# Designing a minibinder against ribonuclease VapC

The target is a bacterial ribonuclease, VapC.

Target sequence: MRSESVDSYLAMVDSNIFVYAHDLQASEKREIAKRLIRTLSDEGRLVITVQIVHEFCAVMMRKQRQGLAQFDSIRELAEEMMATAQVLPLTPAITRRALHGVERYQLAFWDALIWAAAREYGIPTLYSEDFHAGATLEGVDIVNPFAPSGV

Starting minibinder: DLEEEARRLREKIIRAIKRLIVNAKMLADLKRRLKDVMENGDRDDEDTREKIRQLRNRIEVLKINMKNRIAYLRRLVRRFIDKLREIRDGDDDD

Co-folded model of the target and the binder:
């Protein structure tokens, strides 16, 4: 059938996973997220879009306004995030693919945009808690890293 | 403690260097794959054209990301040197 994607080992990681990695109240999910991000980054496999960075910053700035974080810490985390991942731009083609995903797969638009970026860049794995976990959509395997294993 | 902070910065620098090495190896590998597909692939085949497009896009993104990673590494090194100066100046106590 179709040959493997050139970047068959790359994985895209949704913004919520980065948020969990810094959430002191999410101890089990925090450790899973931290380990996933560290492993992918050290192996050069970690991919995100600029949207994922923006979403992370928005959540963290909401926490800062509530007195739960400091701005200088948020700046440092965002800089580290952008330095440890491959950061992919968004394009009109990705938007067109996202709209196709909304229509065909009934994805919520912001989820469709992340999936579409993975699809258009040929990234075979998308780690996300929130949509179609366990599915493969047009060559993108959607994996929930927090799903319980059996034994 | 100033010495513990210096050790943490050193560890971050080592990891940042390791990631740059991985990034450079990946860039070289993608360039080799692009050359192979362009020389040996069927340019009339749609799957071959898509593969070329994906390889070119990934190469361009990696170049941009390397620039950002180099900038981050330089900032870590500057902070590390500044921390060593603080330790030395504290010992000299003028």
């Amino acid at each position: 059938m179709r040959s493997e994607s050139v970047d068959s080992y790359l994985a895209m990681v949704d913004s919520n996973i980065f948020v969990y990695a810094h959430d002191l109240q999410a101890s089990e999910k925090r450790e899973i997220a931290k380990r996933l991000i560290r492993t992918l980054s050290d192996e050069g496999r970690l991919v995100i879009t600029v949207q994922i960075v923006h979403e992370f910053c928005a959540v963290m700035m909401r926490k800062q306004r509530q007195g739960l974080a400091q701005f200088d810490s948020i700046r440092e985390l965002a800089e580290e995030m952008m330095a440890t991942a491959q950061v992919l731009p968004l394009t009109p083609a990705i938007t067109r693919r996202a709209l196709h995903g909304v229509e065909r797969y009934q994805l919520a638009f912001w989820d469709a945009l992340i999936w579409a970026a993975a699809r258009e860049y040929g990234i075979p794995t998308l780690y996300s808690e929130d949509f179609h976990a366990g599915a493969t959509l047009e060559g993108v395997d959607i994996v929930n890293p927090f799903a319980p294993s059996g034994v | 403690d100033l010495e513990e902070e210096a050790r943490r910065l050193r560890e971050k620098i080592i990891r940042a260097i390791k990631r740059l090495i991985v990034n450079a190896k990946m860039l070289a590998d993608l360039k080799r794959r692009l050359k192979d597909v362009m020389e040996n692939g069927d340019r009339d085949d749609e799957d071959t054209r898509e593969k070329i497009r994906q390889l070119r896009n990934r190469i361009e993104v990696l170049k941009i990301n390397m620039k950002n990673r180099i900038a981050y590494l330089r900032r870590l090194v500057r902070r590390f040197i500044d921390k060593l100066r603080e330790i030395r100046d504290g010992d000299d106590d003028d």

Every structure and binding outcome here is a prediction, untested by experiment.

## The two binder helices

Trial 1 combines V22K and L30K in binder helix 1 with N57Q in helix 2, and the predicted verdict is improved binding. K22 only grazes target D42, E43 and G44, as the valine did, although its positive charge may suit that acidic patch. K30 gains a hydrogen bond to the backbone of target V6, and Q57 settles against target Y121. Any of these could contribute, and all three mutations enter the current lead.

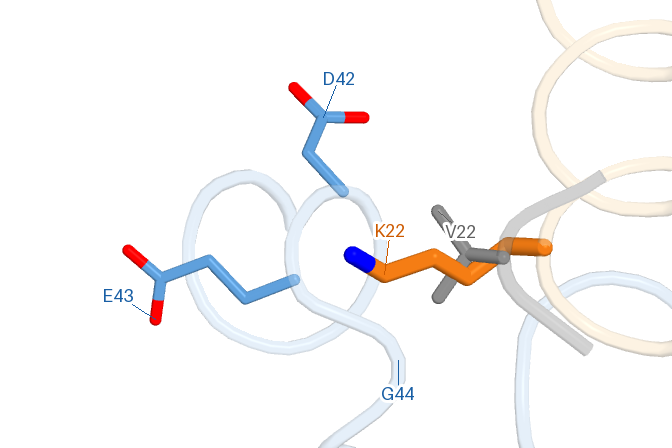
V22K beside target D42, E43 and G44, with the old side chain gray, the new one orange and target residues blue. These views use one predicted model apiece and draw its polar contacts as dashes; the text follows the consensus of the predictions, so the two can differ.

Should R15N in helix 1 and Y72V in helix 2 be made, as in trial 2, recognition of the target is expected to deteriorate. In the current lead, R15 lies against the like-charged target R38, while the Y72 ring rests on target E79, E80 and A83. The variant cannot be placed reliably. A small valine may fail to cover that helical surface, but the two mutations cannot be separated.

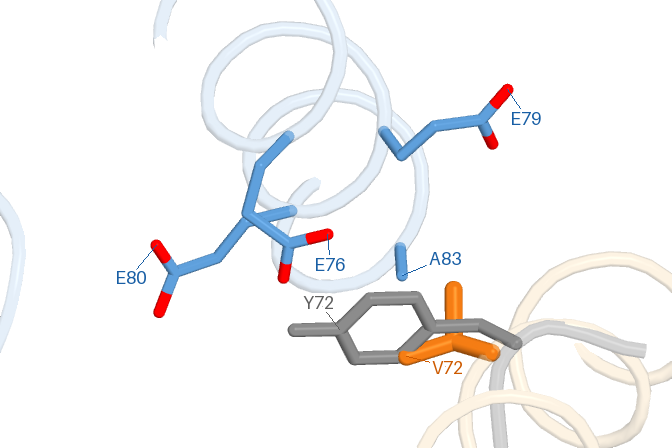
Y72V near target E76, E79, E80 and A83, with the variant laid onto the earlier design's pose.

For trial 3, which joins G41Q in the binder's loop with N65M and Y72H in helix 2, the computed change in binding is a large decrease. Again no dependable pose emerges. Methionine cannot reproduce the hydrogen bond from N65 to the backbone of target V87, and histidine offers a smaller, more polar ring than Y72. G41 has no lasting target contact, though replacing a loop glycine could strain the binder.

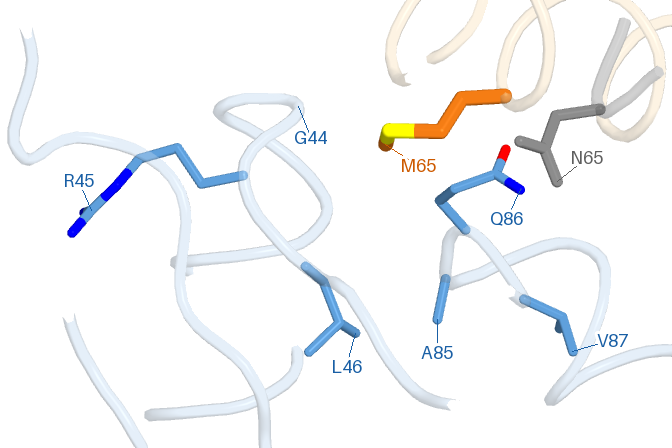
N65M near target A85, Q86 and V87.

Trial 4, with R33Q in helix 1 and R69Q in helix 2, is predicted to give a better binder than the current lead. R33 only brushed target E4, and Q33 has no stable contact. Q69 still touches target A83 and hydrogen-bonds to its backbone, but loses arginine's bond to the A85 backbone. Binder R75 switches its salt bridge from target E76 to E79. These contacts do not clearly explain the gain. Both mutations are carried forward.

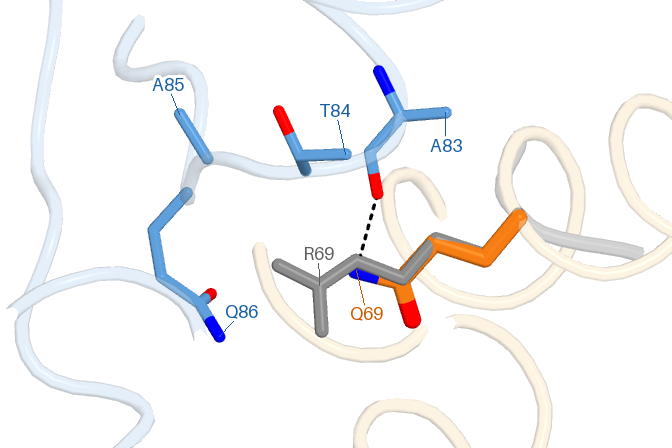
R69Q beside target A83, T84, A85 and Q86.

## The edges of the interface

Trial 5 tests E11D in helix 1, and the modelled effect on binding is inconsequential. Neither side chain holds a target contact, so shortening this one while keeping its charge plausibly changes little. The current lead keeps E11.

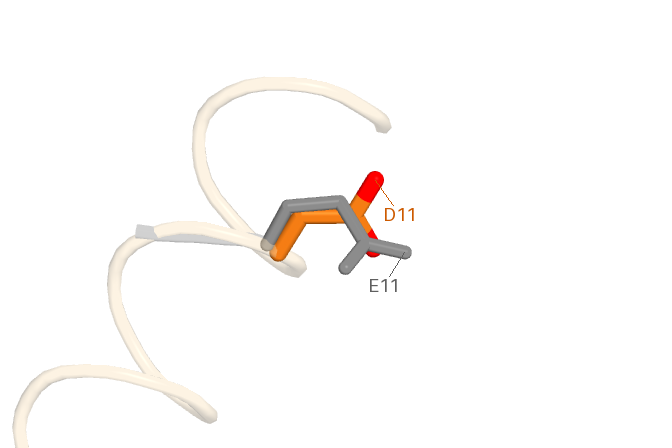
E11D, with no target residue close enough to be drawn.

With Q54F in helix 2, trial 6, predicted binding holds steady. Glutamine has no regular partner, whereas phenylalanine leans on target V6. An added hydrophobic contact is therefore no guarantee of progress, and the mutation is not kept.

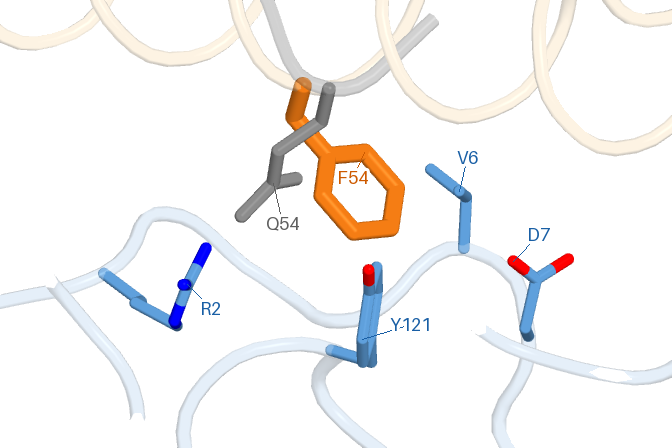
Q54F near target R2, V6, D7 and Y121.

The predicted binding verdict for R58S in helix 2, trial 7, is no real change. Arginine forms a salt bridge with target D7 and a hydrogen bond to target Q86, while serine only hydrogen-bonds to D7. New contacts, from binder K51 and Q54 to target V6 and from binder N65 to target Q86, may compensate. R58 stays, though its salt bridge appears dispensable.

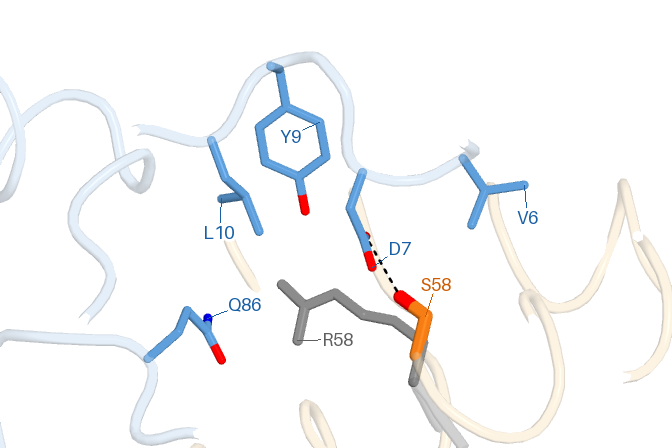
R58S near target V6, D7 and Q86.

## The target's acidic helices

Should trial 8's R15M and Y72F be made, recognition is predicted to deteriorate. M15 escapes the like charge of target R38 but scarcely reaches target D42. F72 keeps the ring contacts with target E80 and A83 and also touches E79. The lost arginine or the lost tyrosine hydroxyl could be responsible; the contacts do not settle which.

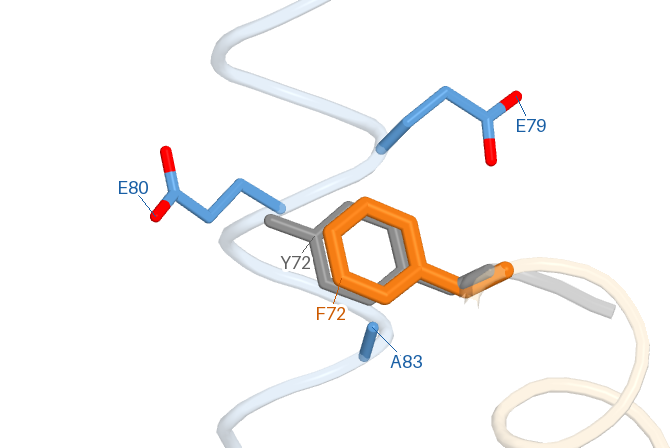
Y72F beside target E79, E80 and A83.

For K22Y in helix 1, trial 9, the computed change in binding is a decrease. Lysine lies along target E43, whereas tyrosine meets target G44 instead. Since the mutation is made alone, it suggests that a flexible, positive side chain suits this acidic helix end better than a neutral ring.

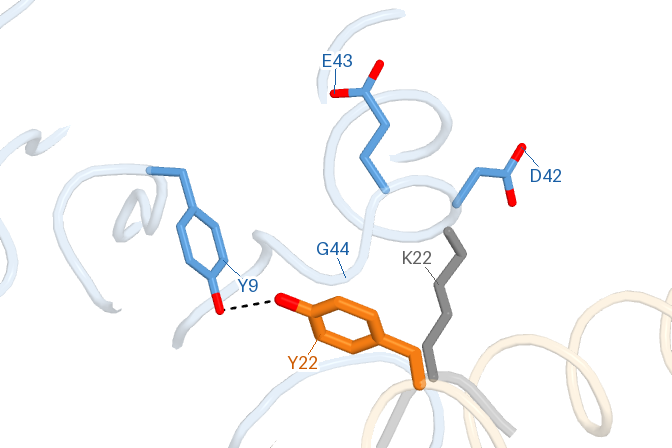
K22Y near target D42, E43 and G44.

Y72D, in trial 10, is predicted to give a far poorer binder than the current lead, with no trustworthy pose. It removes the ring that covers target E80 and A83 and puts a short, negative side chain near the target's glutamates. Lost packing and charge repulsion probably both contribute. This time the loss can be assigned to position 72 alone.

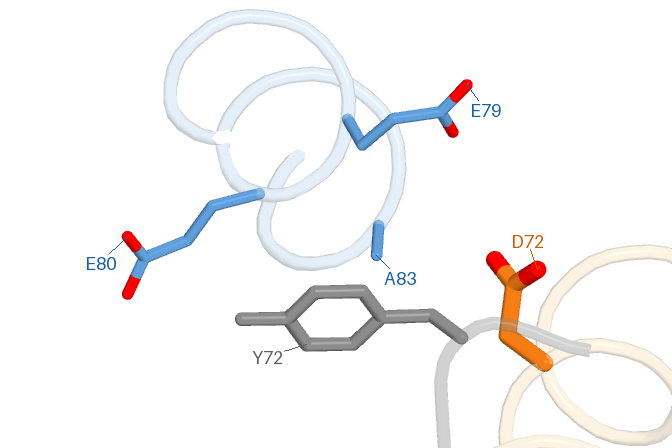
Y72D near target E79, E80 and A83.

Trial 11 pairs R19E in helix 1 with L55V in helix 2, and the modelled effect on binding is detrimental. R19 rests against target S41 and T84. E19 keeps the T84 contact and hydrogen-bonds to S41, but brings negative charge close to target D42. That repulsion may outweigh new bonds, including a salt bridge from binder R15 to target E80. Position 55 has no persistent target contact in either form, though an effect on the binder's fold remains possible.

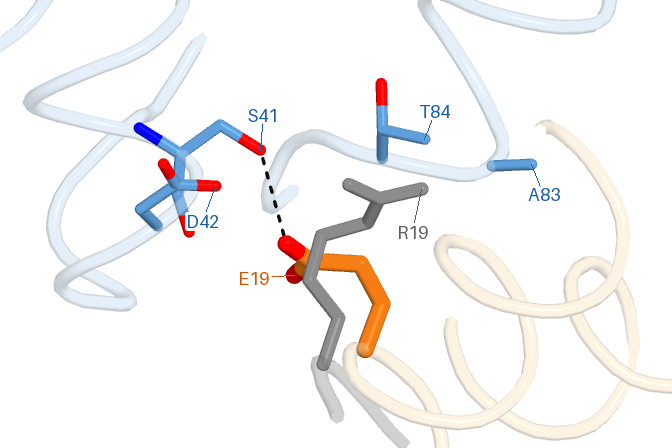
R19E near target S41, D42 and T84.

## The target's strand and its surroundings

With R19I in helix 1 and V61I in helix 2, trial 12, predicted binding improves. I19 retains the contact with target T84 without placing a charge there. V61 touched only target P89, while the larger isoleucine also reaches L88 and Y121. Binder R15 gains a hydrogen bond to target S41 and a salt bridge to E80, and binder K12 trades target E80 for E76. Better nonpolar packing and rearranged charges may share the credit. Both mutations join the current lead.

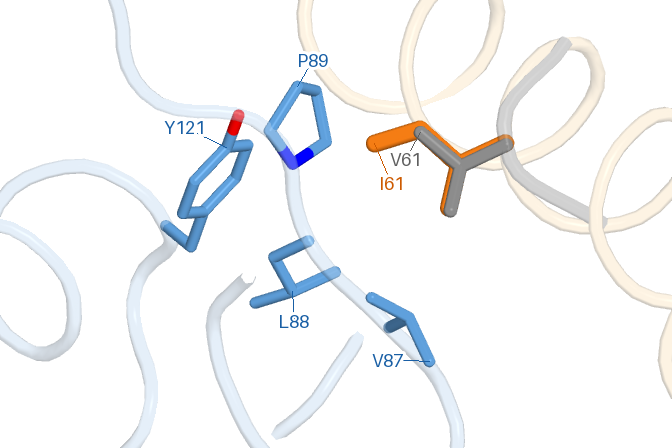
V61I near target V87, L88, P89 and Y121.

The predicted binding verdict for M26Y in helix 1, trial 13, is an improvement. Methionine touches target Y9, whereas tyrosine spreads across target V6, D7, L10 and Q86 and hydrogen-bonds to D7. A broad ring with a polar tip seems well matched to this mixed surface, even though binder R58 loses its salt bridge to D7. Y26 is carried forward.

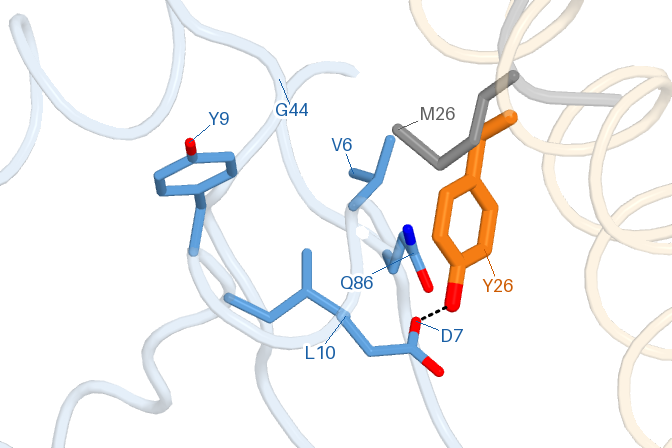
M26Y among target V6, D7, Y9, L10 and Q86.

Should K22N and N65W be made together, as in trial 14, recognition is expected to deteriorate sharply. N22 exchanges lysine's contacts along target D42, E43 and G44 for a hydrogen bond to the D42 backbone. W65 gives up the bond to the backbone of target V87, bonding instead to the backbone at M82, A83 and A85. Binder Y26 and L62 both lose touch with target Q86. The bulky ring may disturb the fit along the strand, but the missing lysine charge could matter too.

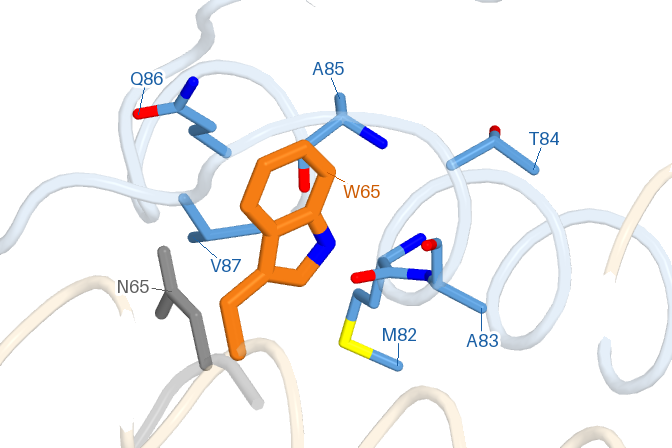
W65 replacing N65 (N65W) near target M82, A83, A85, Q86 and V87.

For trial 15, with I61W and Y72R in helix 2, the computed change in binding is a large decrease. Despite its size, W61 keeps only target P89 and loses Y121. R72 touches target A83 but no longer covers E79 and E80, and forms no salt bridge with them. Opposite charge may be a poor substitute for the ring, although either mutation could drive the loss.

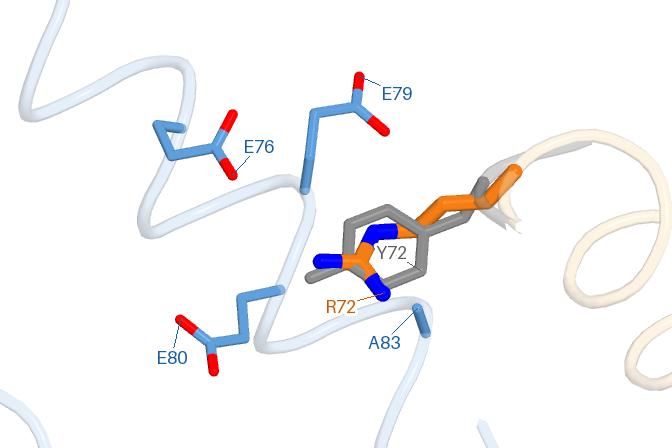
Y72R near target E76, E79, E80 and A83.

Y26R, in trial 16, is predicted to give a poorer binder than the current lead. Arginine leaves the surface formed by target V6, D7, L10 and Q86, and hydrogen-bonds to target Y9 and the G44 backbone instead. Binder K22 also loses contact with target D42 and G44. As with methionine, a flexible chain seems to fill this site less well than tyrosine, so Y26 stays.

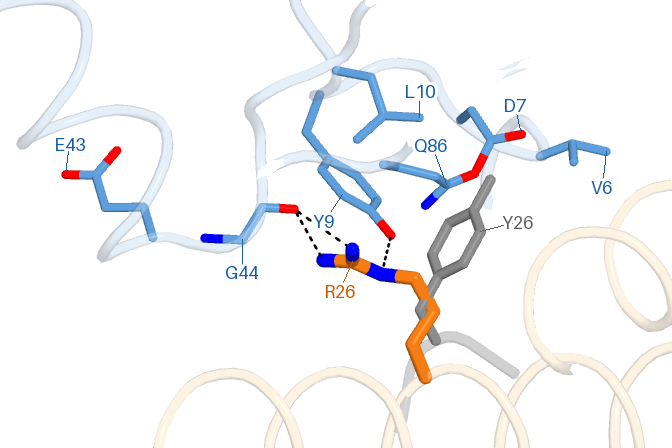
Y26R among target V6, D7, Y9, L10, G44 and Q86.

Trial 17 tests N23H in helix 1, and the modelled effect on binding is beneficial. Asparagine has no consistent target contact, whereas the histidine ring reaches target A85, in the loop just before the strand. Binder I19 adds a contact with target D42, binder D29 meets target V6, and binder Q69 moves its backbone hydrogen bond from target A83 to A85. The ring plausibly fills unused space, and the mutation is kept.

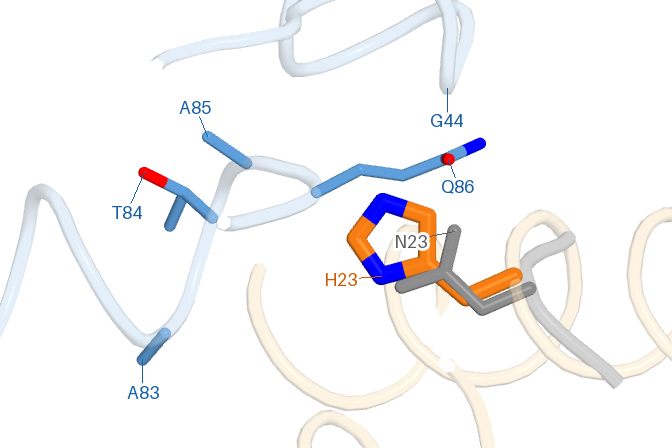
N23H near target G44, T84, A85 and Q86.

## What the target asks of a binder

The best design overall comes from trial 17. It carries R19I, V22K, N23H, M26Y, L30K, R33Q, N57Q, V61I and R69Q, and its modelled interface is confident and far better than the starting one.

Final minibinder: DLEEEARRLREKIIRAIKILIKHAKYLADKKRQLKDVMENGDRDDEDTREKIRQLRQRIEILKINMKNQIAYLRRLVRRFIDKLREIRDGDDDD

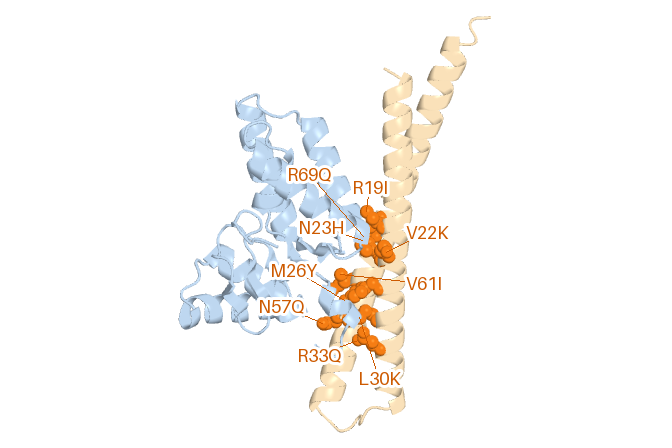
The final complex, with the target pale blue, the binder pale orange and side chains that differ from the start as orange spheres.

The predictions favor rings at three binder positions: tyrosine at 26 against target V6, D7, L10 and Q86, histidine at 23 against target A85, and tyrosine at 72 across target E79, E80 and A83. They also favor lysine at 22, beside target D42 and E43. Each of these preferences has support from a single mutation.

Support is less direct for isoleucine at 19 and 61, against target T84 and P89, and for the amides N65 and Q69, which hydrogen-bond to the target backbone at V87 and A85. The same holds for binder K12, R15, K30 and R79, which form salt bridges with the target's acidic residues. The substitutions tried at binder positions 11, 54 and 58 make little predicted difference.

The predictions argue against aspartate at 72, tyrosine at 22 and arginine at 26. From combined mutations, they also caution against glutamate at 19, tryptophan at 61 or 65, and replacing R15. Overall, they favor side chains that fit the local surface and keep negative charge away from the target's acidic patches.